# Antibody Fv replacements against an Edwardsiella permease

Target, a permease from Edwardsiella (residues unprefixed): MMTREERAMSRYDQGKQVFDYYTQQSKHHLSDEIGDVAPEIQRYIVEFVFGEIYARPGLSPGEKTLTAISALATLGSCEAELTANINNALNVAVAPKKILDTLIHLIPYAGLPRTLNAIRVAQRVFADRDITLPRPPASTRSHGAPDGE

Starting Fv (heavy chain H:, light chain L:, each numbered sequentially): VH: DVQLQESGPSLVKPSQTLSLTCSVTGDSESIGQISWIRKFPGNRLEYMGYVFSKRNKYYNPSLKSRISITRDTSKNQYYLDLNSVTTEDTATYYCANPLRGYWGQGTLVTVSA VL: DIVLTQSPATLSVTPGNSVSLSCRASQSVVYFLHWYQQKSHESPRLLIKYATTLASGIPSRFSGSGSGTDFTLSINSVETEDFGMYFCQQLLVLPYTFGGGTKLEIK

Modelled complex:
């Protein structure tokens, strides 16, 4: 029978705890989708990405999620990963407006088309979570437009 | 700046359902998950669970099927239901977002016959 | 569940002196630990987030240190408004458990 010390948590178990902190049972778990067909990739994500990179001090969890969102939005064609990371940001209490402001900040660097695509991903994640942002009063022309059309 | 306020009965009889409301006021930056946490006599704190949306919620297994946490986004309100209470459920109940550090004032609920 | 053990249970101090409060986790929580202050008849107030980061509006005499299983809240030159209860909370593994608390009282 092994002692508690001989049963010290594996790299996978340690990484899984950090992974669960960010993903919080979110249905958009990329590692869950991959685990059935490529369990090694799931292990790399859990052990390395979350167990080592995300476990580093220095950046807050929110700062880490905004960094990942910025990189994925700039790369483009990463909708599944971007969805997962926007969900992670919300899970660690990054404000929805701050996520949008982060994406808008990317326009000079990623260009408008990639940024618009990323904003559409964010809008879908927000809708799934029943998040609505305050509407600026001046941007609601559809409410008063019909008479002059 | 977010403000959280619990409301509901201060006295509940055993075997009944404890129902509390958390009203949220302030800017949209506070809109996110709301947790329910209770503080027992003797200063022990227990994390009960959270809700973010219908599909994103968590209940402490210690409370299992007794607990339900829901929200009404149109009223900006969050609800705690705890079924089949006993005197051991006597506590001060808080709604909170502990990741952001926002806590309600707390409401004492006494369970007694 | 992760158990957080706070020590001492009560700490008596003369204002102006410095103190350290301990929180030890039954397993590593990396840096996912918050410190709270709770005065009588008040709600908890976040002091330190993620082990070392001072929360907004909190005086710099408060600081947090540690990682893994051993965490410390330090108060440099305790002021009379600092007396009350102090709790740690881990935020790595649901349920997000709390320590039993340390009461800081005037000596």
């Amino acid at each position: 029978m092994m002692t508690r010390e001989e049963r010290a948590m594996s790299r996978y178990d340690q990484g899984k705890q950090v992974f669960d902190y960010y993903t919080q049972q979110s249905k958009h778990h990329l590692s869950d989708e991959i685990g059935d067909v490529a369990p090694e990739i799931q292990r790399y994500i859990v052990e390395f990405v979350f167990g080592e990179i995300y476990a580093r001090p220095g950046l807050s969890p929110g700062e880490k999620t905004l960094t990942a969102i910025s990189a994925l939005a700039t790369l483009g064609s990463c909708e599944a990963e971007l969805t997962a990371n926007i969900n992670n940001a919300l899970n660690v209490a990054v404000a929805p407006k701050k996520i949008l402001d982060t994406l808008i900040h990317l326009i000079p660097y990623a260009g408008l088309p990639r940024t618009l695509n990323a904003i559409r991903v964010a809008q879908r994640v927000f809708a799934d979570r029943d998040i609505t942002l305050p509407r600026p009063p001046a941007s609601t022309r559809s409410h008063g437009a019909p008479d002059g059309e | 700046d977010v403000q959280l306020q619990e409301s509901g009965p201060s006295l509940v009889k055993p075997s009944q359902t404890l129902s509390l409301t958390c009203s949220v006021t302030g800017d949209s930056e506070s809109i996110g998950q709301i947790s329910w946490i209770r503080k027992f006599p003797g200063n022990r704190l227990e994390y009960m669970g959270y809700v973010f949306s219908k599909r994103n919620k968590y209940y402490n297994p210690s409370l299992k099927s007794r607990i339900s946490i829901t929200r009404d986004t149109s009223k900006n309100q969050y609800y705690l239901d705890l079924n089949s209470v006993t005197t051991e459920d006597t506590a001060t109940y808080y709604c909170a977002n502990p990741l952001r550090g926002y806590w309600g004032q707390g409401t004492l609920v006494t369970v007694s016959a | 569940d992760i158990v957080l053990t706070q020590s001492p249970a009560t700490l008596s101090v003369t204002p102006g002196n410095s103190v350290s409060l301990s929180c030890r986790a039954s397993q590593s929580v990396v840096y996912f630990l918050h410190w709270y202050q709770q005065k009588s008849h008040e709600s908890p107030r976040l002091l330190i987030k993620y082990a070392t980061t001072l929360a907004s509006g909190i005086p710099s005499r408060f600081s947090g240190s540690g990682s893994g299983t051993d965490f410390t809240l330090s108060i440099n030159s305790v002021e009379t408004e600092d007396f009350g209860m102090y709790f740690c909370q881990q935020l790595l593994v649901l349920p997000y458990t709390f320590g039993g608390g340390t009461k800081l009282e005037i000596k």

All structures and effects on binding were computed, not measured, and reflect a prediction model's assessment of the interface.

## H:S28T and H:F52R

H:S28T with H:F52R was predicted to weaken binding. In CDR-H2, H:Phe52 had rested against target Leu90, Arg129 and Ile131; arginine instead hydrogen-bonded to Gln24 and the Asn91 backbone. The salt bridge from H:Arg55 to Asp128 also disappeared. H:28 made no stable contact in either form, suggesting that lost aromatic packing mattered more.

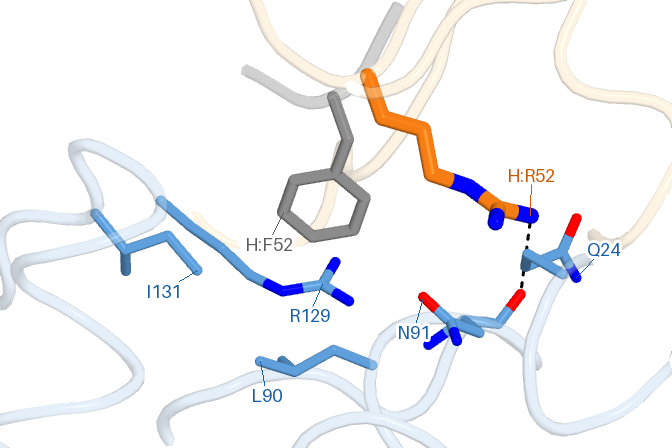
H:F52R near Gln24, Leu90, Arg129 and Ile131, with the old side chain gray, the new orange and target residues blue. Only one of the repeated predictions is pictured each time, with dashes for its possible hydrogen bonds; the discussion ignores those that don't recur across predictions.

## H:F52S and H:L99F

Combining H:F52S and H:L99F was computed to be strongly unfavorable. Serine removed the same ring, while phenylalanine enlarged a CDR-H3 residue lying against Val92 and Ala93. No reliable complex emerged, so a cavity and crowding remained only possible explanations.

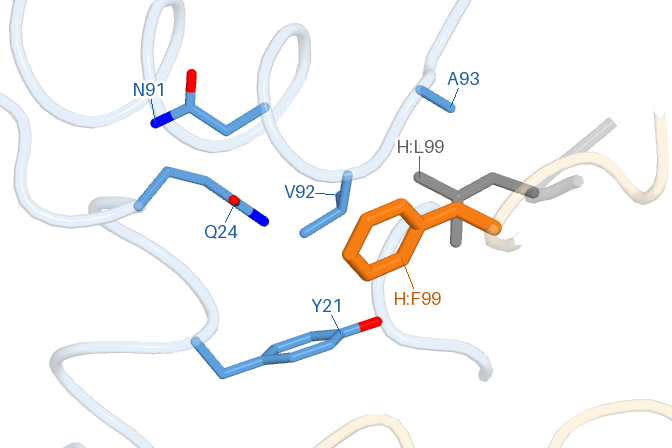
H:L99F near Tyr21, Val92 and Ala93.

## H:E29K and H:R100P

The H:E29K, H:R100P candidate was predicted to impair binding. H:Glu29 in CDR-H1 had grazed Ala95, and H:Arg100 in CDR-H3 had leaned on Ala93. The candidate could not be placed confidently; charge reversal or proline's constrained backbone may have disturbed these loops.

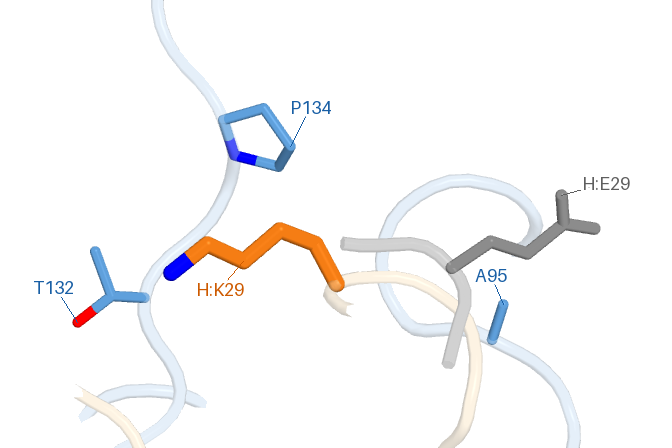
H:E29K near Ala95, Thr132 and Pro134.

## H:Y50P, L:V93R and L:Y96D

Together, H:Y50P, L:V93R and L:Y96D were predicted to be highly deleterious. The tyrosines, in CDR-H2 and CDR-L3, had hydrogen-bonded to Gln24, and L:Val93 had contacted Gln17. The new binding geometry was uncertain, leaving the cause unresolved.

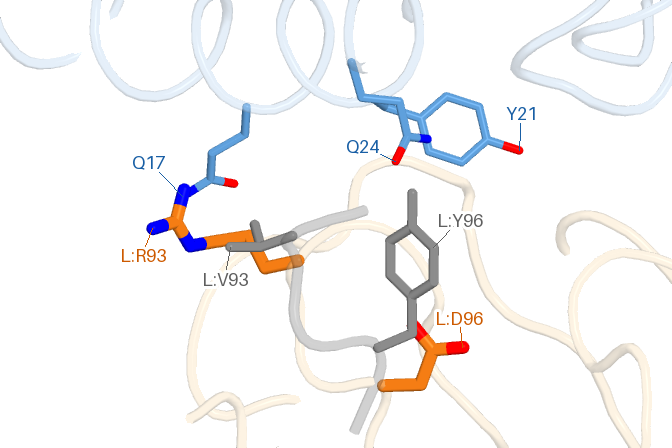
L:V93R and L:Y96D near Gln17, Tyr21 and Gln24.

## H:I31N and L:Y96I

H:I31N with L:Y96I was predicted to improve binding. In CDR-H1, H:Ile31 had only brushed Pro96, whereas asparagine packed against it and hydrogen-bonded to the Leu90 backbone. This may have outweighed the hydrogen bonds lost between L:Tyr96 and Gln24 and between H:Gln33 and the Asn91 backbone. The candidate became the parent sequence.

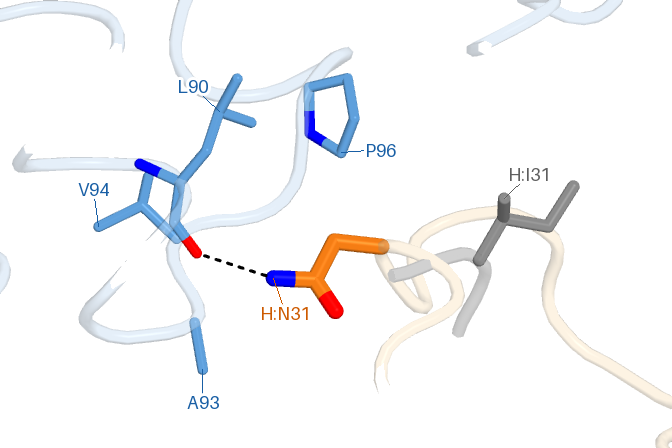
H:I31N near Leu90 and Pro96.

## H:Q33L, H:S53D and L:F32H

Against the new parent sequence, H:Q33L, H:S53D and L:F32H were computed to be unfavorable. The Fv shifted: H:Leu33 in CDR-H1 reached Ala93, and H:Asp53 in CDR-H2 formed a salt bridge with Arg129. In CDR-L1, L:His32 kept the Tyr21 contact but not that with Pro61. CDR-H3 lost packing from H:Leu99 to Val92 and from H:Arg100 to Ala93, possibly offsetting the gains.

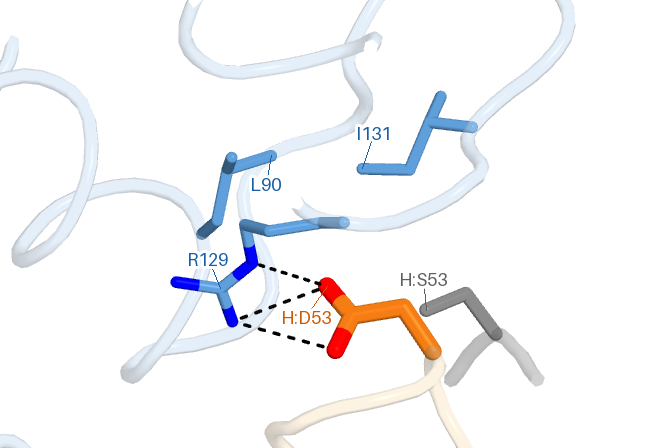
H:S53D near Arg129 and Ile131, with the old binder superposed on the new pose.

## H:S53Q, H:L99I and H:R100Y

Introducing H:S53Q, H:L99I and H:R100Y was predicted to weaken binding. H:Gln53 contacted Ile131 in place of Arg129, and H:Tyr100 added a hydrogen bond to the Ala93 backbone. H:Ile99, however, only skimmed Val92 and Ala93, perhaps because its β-branched shape fitted less well than leucine's.

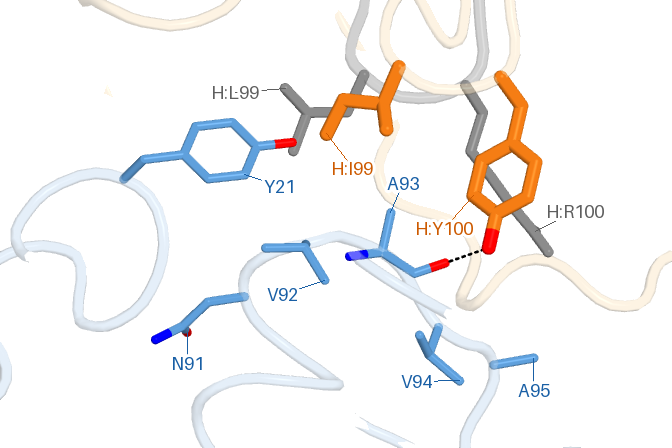
H:L99I and H:R100Y near Val92 and Ala93.

## H:F52W, H:N97L and L:Y31E

H:F52W, H:N97L and L:Y31E were predicted to impair binding severely. In CDR-L1, L:Tyr31 had covered Ala55, Arg56, Pro57 and Pro61 while hydrogen-bonding to Lys64 and the Tyr54 backbone. Glutamate probably could not replace that broad surface. Without a dependable structure, its effect was inseparable from added bulk at H:52 or the change at H:97, a CDR-H3 position at the edge of Ala93.

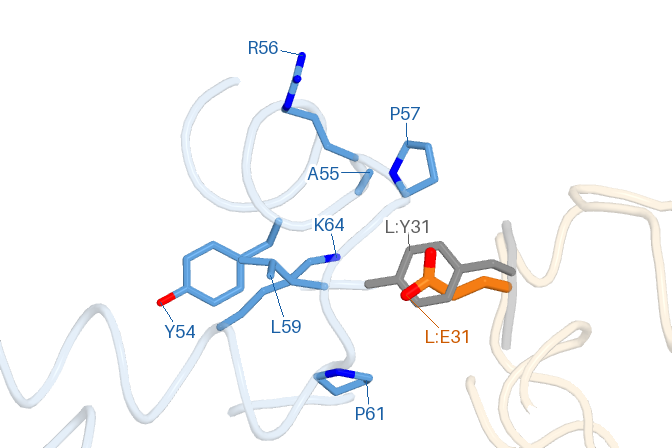
L:Y31E near Ala55, Pro57, Pro61 and Lys64.

## H:S30I, L:F32H and L:T53D

The set H:S30I, L:F32H and L:T53D was computed to be favorable and was carried forward. Neither H:30 in CDR-H1 nor L:53 in CDR-L2 engaged the target consistently, before or after. L:His32 retained Tyr21 but gave up Pro61, and L:Tyr31 lost its bond to the Tyr54 backbone. The contacts did not explain the gain.

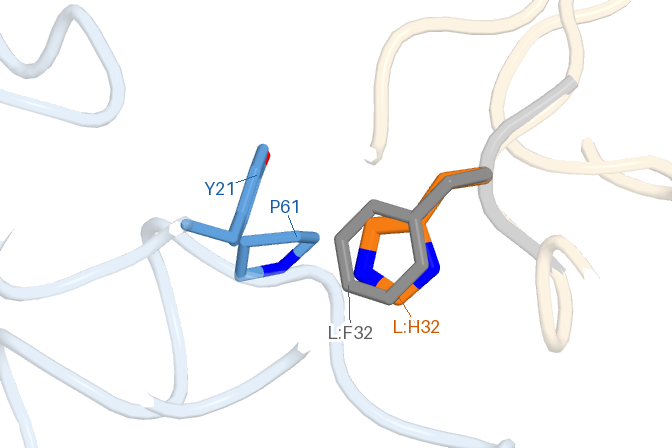
L:F32H near Tyr21 and Pro61.

## H:Y50R, H:L99R and L:V93I

The candidate bearing H:Y50R, H:L99R and L:V93I was predicted to be deleterious. H:Arg50 gained a hydrogen bond to Gln24, H:Arg99 traded Ala93 for Tyr21, and L:Ile93 stayed on Gln17. The cost may have arisen nearby, where H:Asn31 left Pro96 and H:Phe52 moved from Leu90 and Arg129 to Gln24 and Asn91.

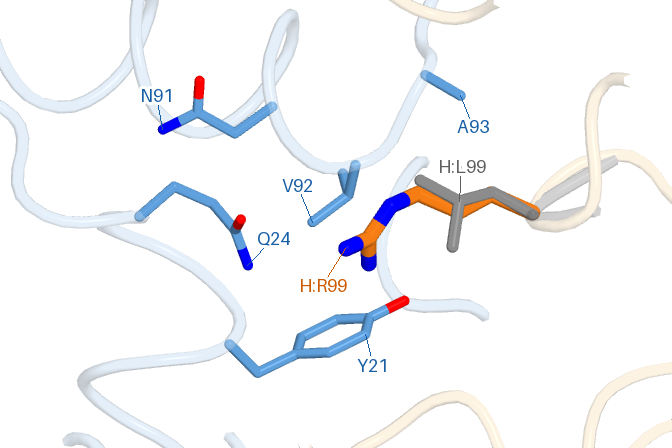
H:L99R near Tyr21, Val92 and Ala93.

## H:N31S and H:R100E

Pairing H:N31S with H:R100E was predicted to weaken binding substantially. In this parent sequence, H:Asn31 contacted Pro96 and hydrogen-bonded to the Thr132 backbone; the shorter serine did neither. H:Glu100 still lay against Ala93. Lost reach at H:31 was a plausible cause, although charge reversal at H:100 could have contributed.

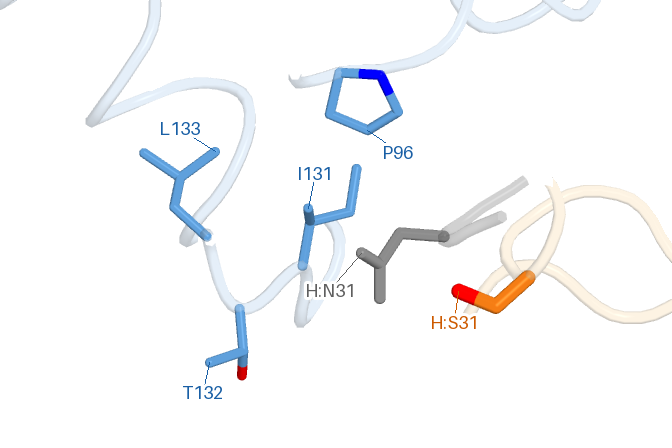
H:N31S near Pro96 and Thr132.

## H:Y50M, H:S53Y and L:L92I

H:Y50M, H:S53Y and L:L92I were jointly computed to be unfavorable. The H:50 replacement removed only a marginal Gln25 contact. H:Tyr53 reached Ile131 as H:Phe52 lost it, and L:Ile92 in CDR-L3 kept Gln17 and Tyr21 but missed Val18. A poorer fit against that helix may have outweighed new contacts elsewhere.

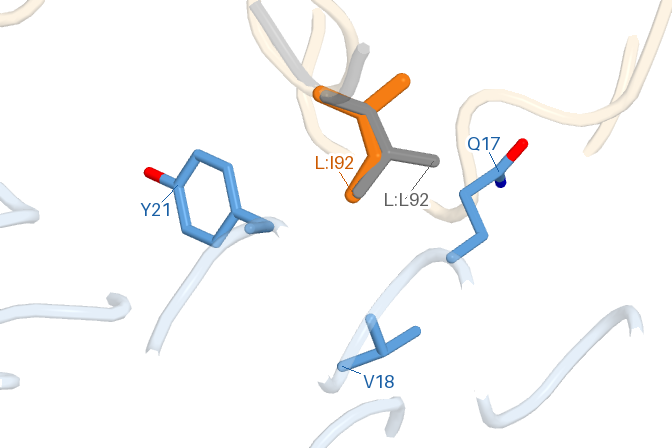
L:L92I near Gln17, Val18 and Tyr21.

## H:S53D, L:L91D and L:L94K

Introducing H:S53D, L:L91D and L:L94K was predicted to strengthen binding, and all three entered the parent sequence. H:Ser53 had lain against Arg129 and Asp130; aspartate formed a salt bridge with Arg129 and contacted Ile131. The Fv shifted, letting H:Lys54 hydrogen-bond to the Asp128 backbone, while H:Asn31 left Pro96 and H:Phe52 exchanged Arg129 and Ile131 for Ala93. The CDR-L3 positions stayed peripheral, near Tyr21 and Gln24.

Charge pairing plausibly helped, but the same bridge had appeared in the rejected candidate containing H:Q33L, so any benefit seemed to depend on the accompanying replacements.

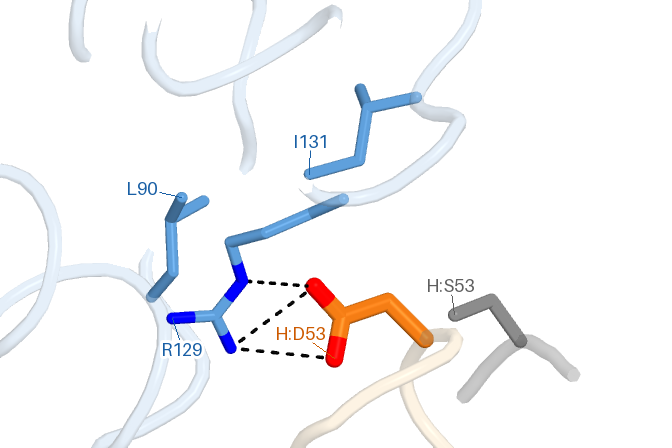
H:S53D near Leu90, Arg129 and Ile131, with the old binder superposed on the new pose.

## H:Y50S, H:R55N and L:S28T

The combination of H:Y50S, H:R55N and L:S28T was predicted to impair binding. H:Arg55 had rested on Arg129 and H:Tyr50 had grazed Gln24, but neither shorter side chain held a contact. L:Thr28 in CDR-L1 reached Gln14. The Fv moved, separating H:Phe52 from Leu90 and Ala93 and H:Asp53 from Ile131, which suggested a loosened CDR-H2.

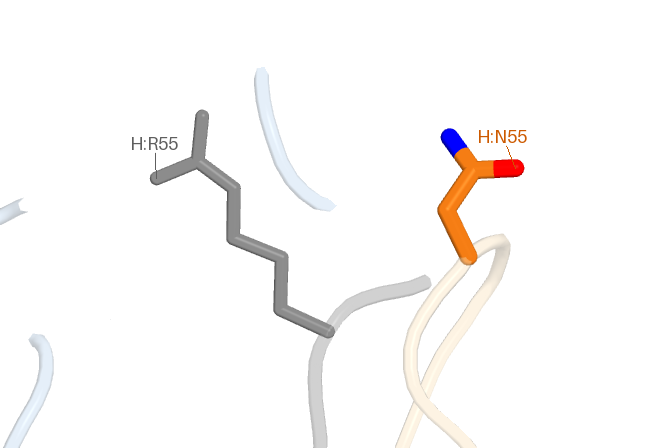
H:R55N, with the old binder superposed on the new pose and no target residue near enough to draw.

## H:N56D and L:Y31D

H:N56D with L:Y31D was predicted to be deleterious. In CDR-H2, H:Asn56 had hydrogen-bonded to Gln24 and the backbones of Leu90 and Asn91. Aspartate lost these bonds, probably because it lacks the amide donor. L:Asp31 kept only glancing contact with Arg56 and Pro57, forfeiting tyrosine's packing and its bond to Lys64. Either loss could have accounted for the result.

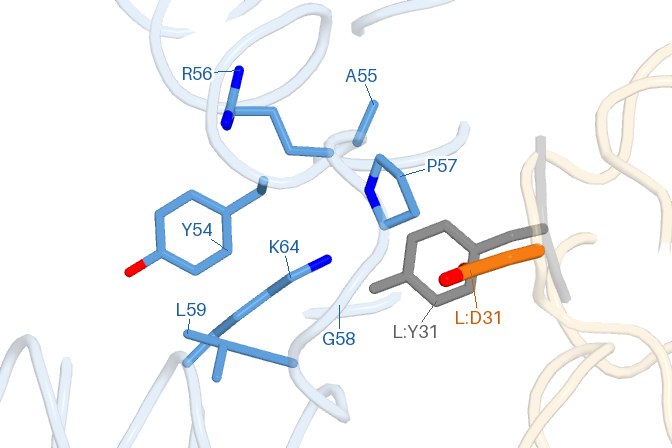
L:Y31D near Ala55, Arg56, Pro57 and Lys64.

## H:D53N and L:S28D

The H:D53N, L:S28D candidate was computed to be strongly unfavorable. H:Asn53 remained against Arg129 but lost the salt bridge and the Ile131 contact, and H:Asn56 lost its bond to the Leu90 backbone. L:28 only brushed Gln17 in either form. Because asparagine and aspartate are similar in size, this pointed to the charge at H:53, though the replacement was not tested alone.

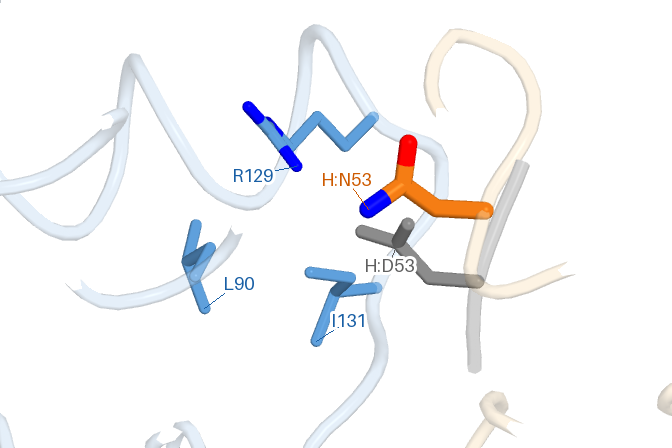
H:D53N near Leu90, Arg129 and Ile131.

## Final design and target preferences

The best design carried H:S30I, H:I31N, H:S53D, L:F32H, L:T53D, L:L91D, L:L94K and L:Y96I. It was predicted to bind far better than the starting Fv, with a confidently modelled interface.

Final sequence: VH: DVQLQESGPSLVKPSQTLSLTCSVTGDSEINGQISWIRKFPGNRLEYMGYVFDKRNKYYNPSLKSRISITRDTSKNQYYLDLNSVTTEDTATYYCANPLRGYWGQGTLVTVSA VL: DIVLTQSPATLSVTPGNSVSLSCRASQSVVYHLHWYQQKSHESPRLLIKYATDLASGIPSRFSGSGSGTDFTLSINSVETEDFGMYFCQQDLVKPITFGGGTKLEIK

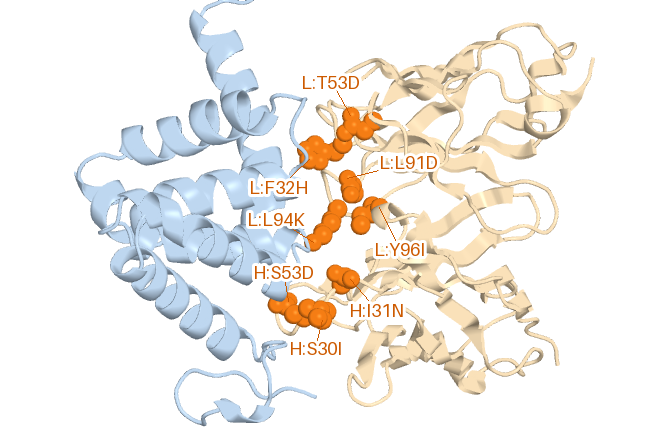
The final complex, with the target pale blue, the binder pale orange and side chains differing from the start as orange spheres.

The predictions favored an interface carried by CDR-H2, CDR-L1 and CDR-L3, although each positional preference was inferred from grouped replacements. In CDR-H2, they favored phenylalanine at H:52 against Leu90 and Ala93, a carboxylate at H:53 for Arg129, long basic residues at H:54 and H:55 beside Asp128–Asp130, and an amide at H:56 for Gln24 and the Leu90–Asn91 backbone. In the light chain, they favored tyrosine at L:31 over Ala55–Pro57 and Pro61, a ring at L:32 against Tyr21, and leucine at L:92 with valine at L:93 along the Gln17–Tyr21 helix. Asparagine at H:31 and leucine at H:99 were also preferred, though neither was a principal final contact.

The predictions disfavored candidates that placed an acid at L:31 or H:56, neutralized H:Asp53, replaced H:Phe52 or H:Leu99, or introduced proline at H:50 or H:100. New hydrogen bonds often failed to compensate when established packing was lost.